# Side-chain substitutions in an antibody Fv modelled against an Rha family regulator

The target, an Rha family transcriptional regulator from Enterobacteriaceae, was represented by this sequence: MMLSTEIRMTSSEIAELTGKKHKNVIADCRTVFEALNLQSADFSADYIDAQKEFILDRDLTMTLVMGYSIPLRHRVARRLRELESLRGAMGMRVFEEVAA

The starting Fv was: VH: QVQLVQSGGEVKKPGASVKVSCKASGYTFTRYYISWVRQAPGQGLEWMGWIFPGNGNTNYEQKFQGRVTMTTDTSTGTAYMELRSLTSDDTAVYYCAREKLGFRGTDTIDGMDVWGQGTTVTVSS VL: DIQLTQSPDSLAVSLGERATINCKSSQSLYDDFFDANYLAWYQQKPGQPPKLLIYWASTRASGVPDRFSGSGSGTDFTLTISSLQAEDVAVYYCQQDFSEPITFGGGTKVDIK

Folding the sequences together gives this model.
């Protein structure tokens, strides 16, 4: 049995990777949510001692960065592929340990 | 102390280019945005764009798209703004300004908190 | 693009009296995600670069005297100098960064009457 590990990126991580201001990434996310008739509150992560952020799945992250310049969208897409590869490797490791 | 020191004033003919430098000191250059703002004689402030030295990303105001190039040299802590195809309308004082980053944490700031002394560019026929 | 309209264009205020400068935005500058208005105020003295006074509409920047205060939300903002000093003679600009491009108000010149 594989662990359910949906790959996610935060608006803060996207801001760091792209060099965009976090508040501008937040605004871009809201534009995407509105266009897709999604509620932004469903993606909000609120913390006691940290700045709040959005958490996006793979499809929303890719939808978001399609509006960015080619170098920026490539940088985010490569990071997503890296995370998916790590999840795949971790998932197979957990599956192998349970099966043995 | 945090400081931005700009290159000296320049006189240019229409059609030429100008490249203004902005030397940063006293802080981690790659962690803050650098905005470029100009001010024509007797006029207000006009934002031209920003660059993020950490990755070289830029965002230019539409009116300058195709005429402006912003770059950095992280080894010297220096930002550059090049404006091409100059006209008399480009006569202005050009400022670089550091912007504080929004980041994860309790302290989020928006604003140009440190400014260079300005570089006067005069374009005369 | 977001337009900022300052009023008045200039004012003269007696030393020690209150100066009030208004900035009106063509769109709301309020971000309910961060609970912040992205409006800043700058002071510019002749021959000098601008100096940040206020950010997030009402937060005073480090080292800015208590007589400077900002207020307002949404589209209407105010910079108040509670007791004008001689060194406060300057042009004051509001600036938004709710959305790019970043834009400035046209400026308000403050003089001593």
């Amino acid at each position: 049995m594989m662990l359910s590990t949906e790959i996610r990126m935060t608006s803060s991580e996207i801001a760091e990777l792209t060099g965009k201001k976090h508040k501008n990434v937040i605004a871009d996310c809201r534009t995407v949510f509105e266009a897709l008739n999604l509620q932004s509150a469903d993606f909000s992560a609120d913390y006691i001692d940290a700045q709040k952020e959005f958490i996006l799945d793979r499809d929303l992250t890719m939808t978001l960065v399609m509006g960015y310049s080619i170098p920026l969208r490539h940088r985010v897409a490569r990071r997503l592929r890296e995370l998916e590869s790590l999840r795949g490797a971790m998932g197979m490791r957990v599956f192998e340990e349970v099966a043995a | 102390q945090v400081q931005l020191v700009q290159s000296g004033g320049e006189v240019k003919k229409p059609g030429a280019s100008v490249k203004v430098s902005c030397k940063a000191s006293g802080y981690t250059f790659t962690r803050y945005y650098i905005s470029w703002v100009r001010q024509a004689p007797g006029q207000g402030l006009e934002w031209m764009g920003w660059i993020f030295p950490g990755n070289g990303n830029t965002n230019y105001e539409q009116k300058f798209q195709g005429r402006v190039t912003m770059t950095t040299d992280t080894s010297t802590g220096t930002a550059y703004m090049e404006l091409r195809s100059l006209t008399s309308d480009d006569t202005a004082v050009y400022y670089c300004a550091r912007e504080k980053l929004g980041f994860r944490g309790t302290d989020t700031i928006d604003g140009m908190d440190v400014w260079g002394q300005g570089t006067t560019v005069t374009v005369s026929s | 693009d977001i337009q900022l309209t300052q009023s008045p264009d200039s004012l003269a205020v007696s030393l020690g009296e209150r100066a009030t400068i208004n900035c009106k935005s063509s769109q709301s500058l309020y971000d309910d995600f961060f609970d912040a208005n992205y409006l800043a105020w700058y002071q510019q003295k002749p021959g000098q670069p601008p100096k940040l006074l206020i950010y997030w509409a009402s937060t005073r920047a480090s080292g800015v005297p208590d007589r400077f205060s900002g207020s307002g939300s949404g589209t209407d903002f105010t910079l108040t100098i509670s007791s004008l000093q001689a060194e406060d003679v300057a042009v004051y600009y509001c600036q938004q960064d709710f959305s790019e491009p970043i834009t400035f108000g046209g400026g308000t010149k403050v003089d001593i009457k």

The site centred on the target's Gly19–Lys21 loop and its flanking helices, and extended to a second loop, Gln51–Phe54. Residues are numbered sequentially along each chain, and those without a VH or VL label belong to the target. All structures and effects on binding came from computational prediction, with nothing measured in the laboratory. Each candidate was compared with its parent, the best design up to that point.

## CDR-L1 and CDR-H3

With VH R104S + VL F34Y, the complex was predicted to be far looser than the starting one. VL Phe34 had packed against His22, Lys23, Ile26, Gln51 and Lys52, whereas VH Arg104 only grazed Gln51. The candidate could not be docked reliably. An added hydroxyl may have crowded the phenylalanine's site, although the two effects could not be separated.

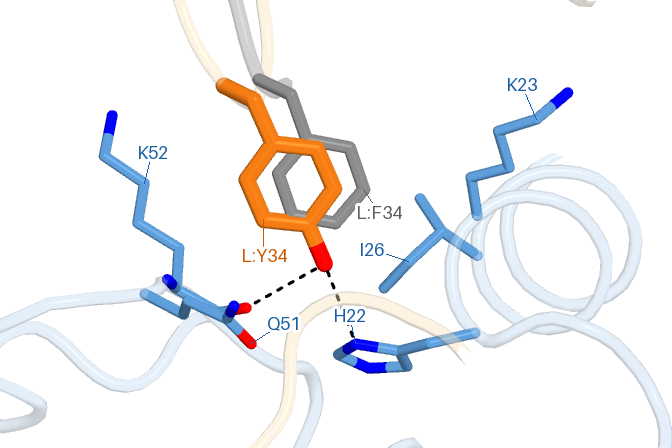
VL F34Y beside His22, Lys23, Ile26, Gln51 and Lys52, with the old side chain gray, the new one orange and target residues blue. Throughout, dashed lines are the polar contacts of just the one model drawn; the discussion ignores those that don't recur across predictions.

Introducing VH G102L + VL F33I brought a large predicted impairment, and the binding geometry became uncertain. VH Gly102 had made only glancing contact with His22 and Gln51. VL Phe33, however, had lain against Ile26, Arg30 and Lys52–Phe54, with a backbone hydrogen bond to Lys52. Branched isoleucine may have been a poor match for a surface suited to a flat ring.

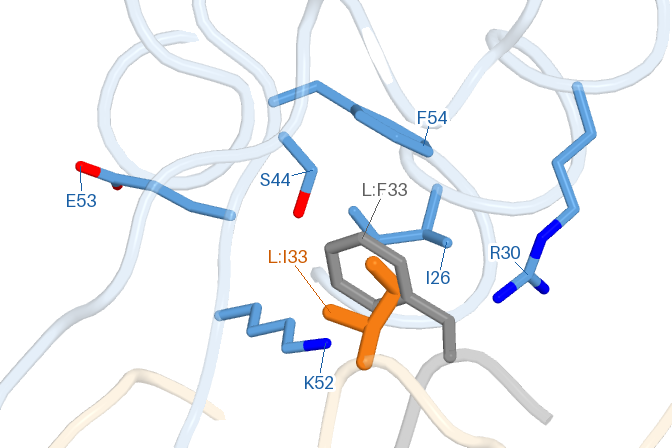
VL F33I among Ile26, Arg30, Lys52, Glu53 and Phe54.

VH R104K + VL F33N appeared to compromise modelled binding severely, leaving no dependable orientation. Lysine preserved the charge at a peripheral position, so the likelier cause was the small, polar asparagine, which offered little to hydrophobic Ile26 and Phe54.

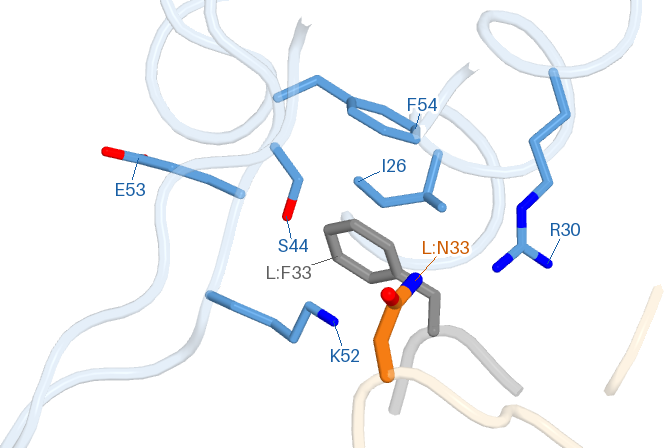
VL F33N laid onto the parent's pose, near Ile26, Arg30 and Phe54.

## The heavy-chain loops and CDR-L3

The Fv bearing VH N55T + L101M was predicted to bind better and became the parent. VH Thr55 packed on Thr18, replacing the asparagine's hydrogen bond to that residue's backbone. VH Met101 reached Ala15, Glu16 and Gly19, where leucine had made no steady contact, perhaps because methionine is longer and more flexible. VH Arg104 also gained a salt bridge to Glu16, while VL Phe33 lost its hydrogen bond to Lys52 and VL Phe34 its packing there. Neither substitution could be credited alone.

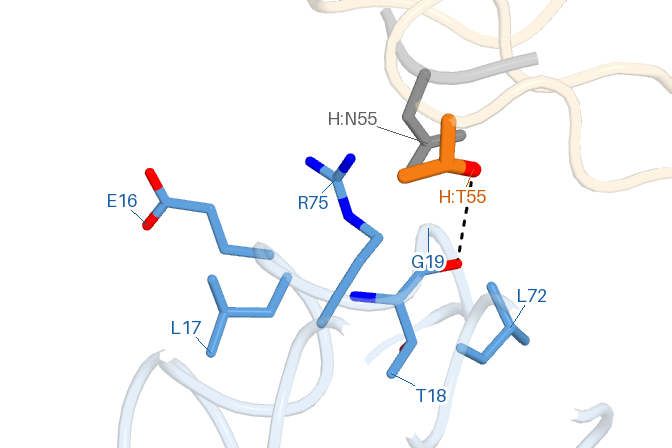
VH N55T beside Thr18, Gly19, Leu72 and Arg75.

The complex with VH G102Y + VL F98Y was likely about as tight as the parent's, and the pair was not retained. VH position 102 had no lasting target contact as either residue, and VL position 98 merely brushed Lys23 in both forms. The VH Arg104–Glu16 salt bridge disappeared without evident cost, suggesting that it contributed little.

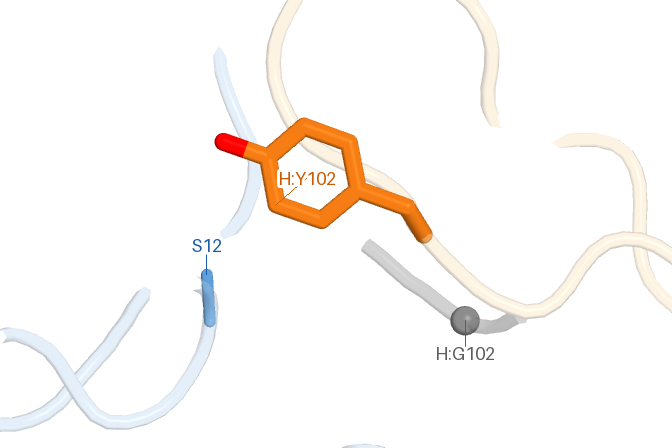
VH G102Y near Ser12, with the parent laid onto the candidate's pose.

For VL F34Y + D97Q, the computed verdict was severe impairment, with no trustworthy binding mode. VL Asp97 had formed salt bridges with Lys21 and Lys23, besides packing on Lys23 and making a backbone hydrogen bond to it. Neutral glutamine could not supply that countercharge, and the tyrosine may again have disturbed packing around His22 and Ile26.

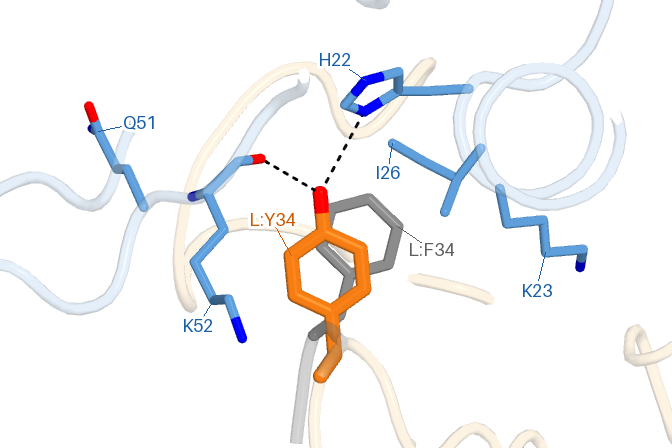
VL F34Y against His22, Lys23, Ile26, Gln51 and Lys52.

VH F103I + VL A36V appeared to boost predicted binding, and both were carried forward. VH Phe103 had rested on Gln51, whereas isoleucine packed against Ala15 and Glu16, possibly fitting that helix face more closely. VL position 36 had no steady target contact before or after, although an indirect effect on CDR-L1 remained possible.

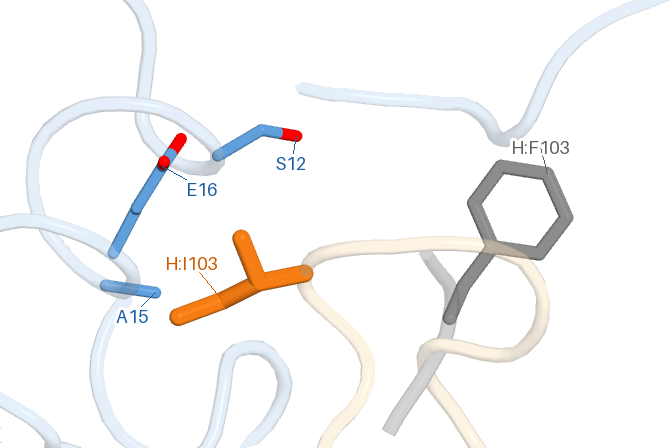
VH F103I near Ser12, Ala15 and Glu16, with the parent laid onto the candidate's pose.

## The surfaces around Lys21 and Ile26

The Fv carrying VH Y33H + VL F33R was expected to bind far worse than the new parent, and its placement was unresolved. VH Tyr33 had hydrogen-bonded to the backbone of Gly19, Lys20 and Lys21 while packing on Gly19 and Lys21; the shorter histidine might not have reached as far. In VL, arginine replaced a ring with a positive charge where Arg30 and Lys52 could repel it.

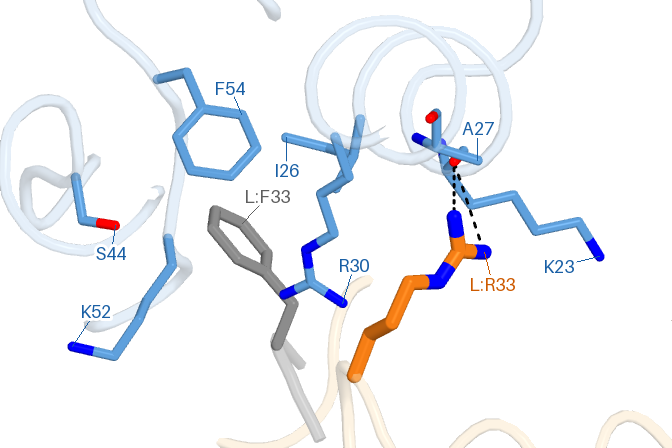
VL F33R near Ile26, Arg30, Lys52 and Phe54.

With VL F33I + D97H, the predicted complex was much looser and poorly defined. The pair removed both the ring against Ile26 and Phe54 and the carboxylate shared by Lys21 and Lys23. Histidine, being neutral or positive, could not replace those salt bridges.

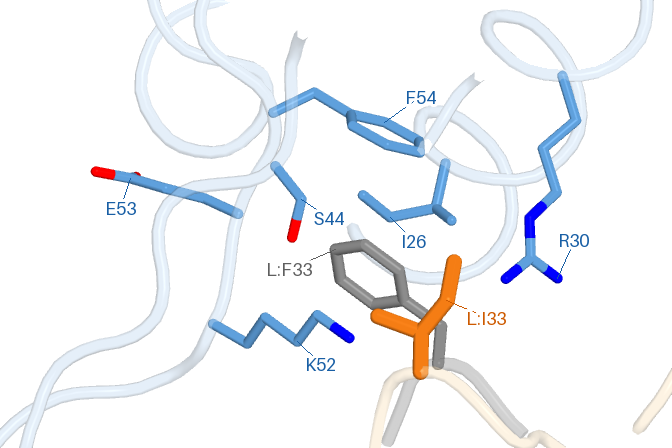
VL F33I laid onto the parent's pose, beside Ile26, Arg30 and Phe54.

Introducing VH I103K + VL F33R greatly impaired predicted binding, and no convincing arrangement emerged. VH Ile103 had packed on Ala15 and Glu16. Lysine might in principle have paired with the glutamate, but any such benefit did not offset the combined change, which again removed the VL Phe33 ring.

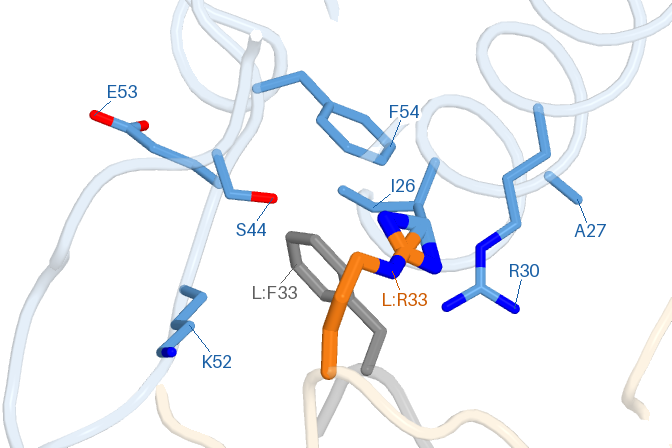
VL F33R among Ile26, Ala27, Arg30, Lys52 and Phe54.

VL F33M + F34Y appeared to compromise computed binding heavily, leaving the Fv without a clear position on the target. The two phenylalanines had shared Ile26 and together covered a surface from His22 to the Gln51–Phe54 loop. Both replacements were chemically mild, which suggested that this patch required a particular shape as well as hydrophobicity.

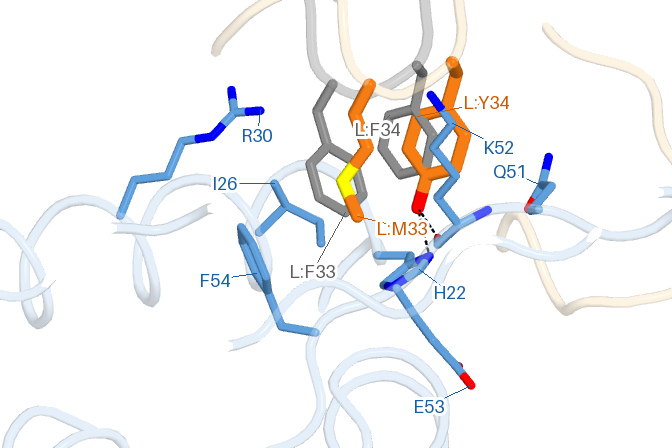
VL F33M + F34Y beside His22, Ile26, Arg30 and Gln51–Phe54.

## The Thr18–Lys21 segment and its surroundings

The Fv bearing VH Y33W + G102L was predicted to bind about as well as the parent, which was kept. VH Trp33 retained the hydrogen bond to the Gly19 backbone and lost those to Lys20 and Lys21, but its larger ring added packing on Lys20. VH Leu102 only skimmed His22 and Gln51. Its tolerance here pointed to VL F33I as the likelier problem in their earlier pairing.

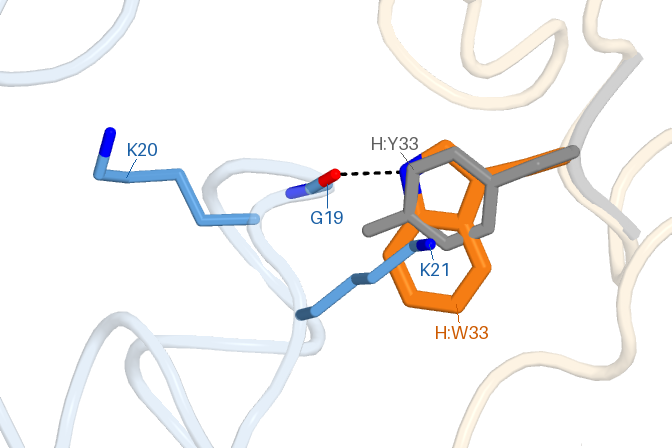
VH Y33W against Gly19, Lys20 and Lys21.

The complex with VH Y33W + F52Q was likely tighter, and this candidate became the parent. VH Trp33 made the same contacts as in the preceding candidate, and VH Gln52 packed on Gly19 as phenylalanine had. VH Met101 gained packing on Lys21, while VH Thr55 lost packing on Arg75. The comparison hinted that glutamine helped, or that VH G102L had masked a benefit from tryptophan; the contacts did not settle which.

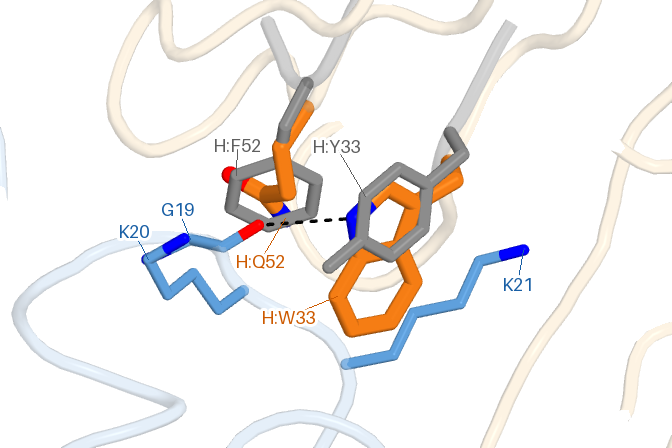
VH Y33W + F52Q beside Gly19, Lys20 and Lys21.

For VH N57D + VL F34G, the prediction was a large impairment, with no reliable docking. VH Asn57 had hydrogen-bonded to the Thr18 backbone and packed on Leu72. Aspartate lacked the amide donor and brought a charge beside that leucine, while glycine removed the whole VL Phe34 side chain from His22, Lys23, Ile26, Gln51 and Lys52.

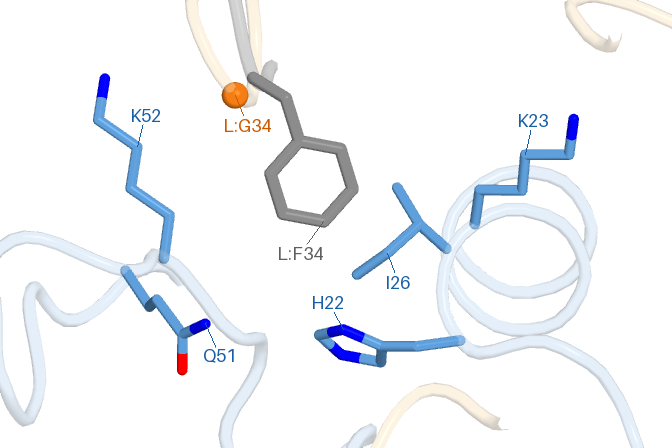
VL F34G facing His22, Lys23, Ile26, Gln51 and Lys52.

VH N57G + VL F33D appeared to weaken modelled binding drastically, and the pose was again indeterminate. Glycine left no side chain to meet Thr18 or Leu72. Aspartate might have attracted Arg30, but it probably could not replace the ring's packing and risked repulsion from Glu53.

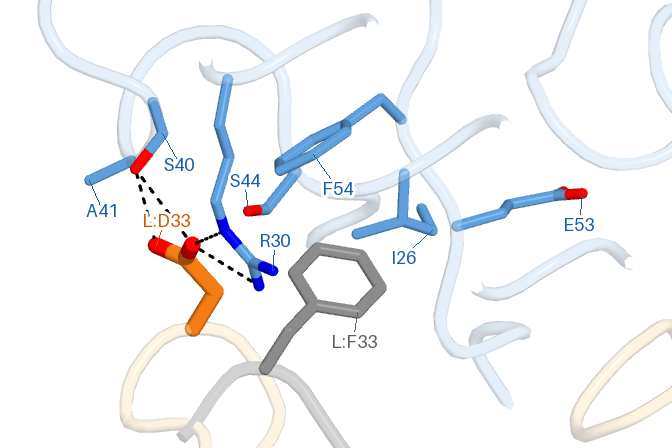
VL F33D near Ile26, Arg30, Glu53 and Phe54.

## What the target favored in a binder

The best design carried VH Y33W + F52Q + N55T + L101M + F103I and VL A36V. It was confidently modelled and predicted to bind far better than the starting Fv.

Its sequence was: VH: QVQLVQSGGEVKKPGASVKVSCKASGYTFTRYWISWVRQAPGQGLEWMGWIQPGTGNTNYEQKFQGRVTMTTDTSTGTAYMELRSLTSDDTAVYYCAREKMGIRGTDTIDGMDVWGQGTTVTVSS VL: DIQLTQSPDSLAVSLGERATINCKSSQSLYDDFFDVNYLAWYQQKPGQPPKLLIYWASTRASGVPDRFSGSGSGTDFTLTISSLQAEDVAVYYCQQDFSEPITFGGGTKVDIK

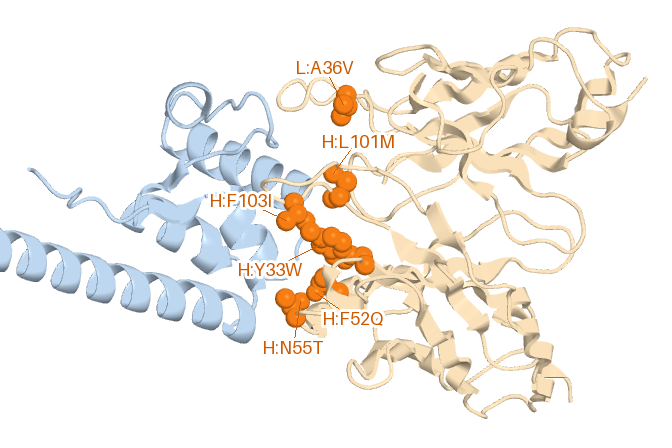
The whole complex, with the target pale blue, the Fv pale orange and side chains differing from the start as orange spheres.

The predictions favored keeping phenylalanine at VL 33 and 34, over Ile26 and the Gln51–Phe54 loop. Every candidate altering either fared far worse, even with tyrosine at 34, although each carried two substitutions. The favored design also met the target's basic residues with acids: VL Asp97 at Lys21 and Lys23, VH Glu99 at Lys21, and VL Asp31 and Asp32 at Arg30. Of these, only VL Asp97 was varied.

Along Thr18–Lys21, the models favored a large aromatic hydrogen-bond donor at VH 33 and retained the amide of VH Asn57. Predicted gains came with glutamine, threonine, methionine and isoleucine at VH 52, 55, 101 and 103, always in paired substitutions. Their contacts could shift: in the best design, VH Met101 lay on Lys21 and Lys23, and VH Ile103 was no longer among the main contacts. Extra bulk at VH 102 brought no evident benefit. The changes to avoid were replacement of either CDR-L1 phenylalanine and, less certainly, loss of the VL Asp97 charge or the VH Asn57 amide.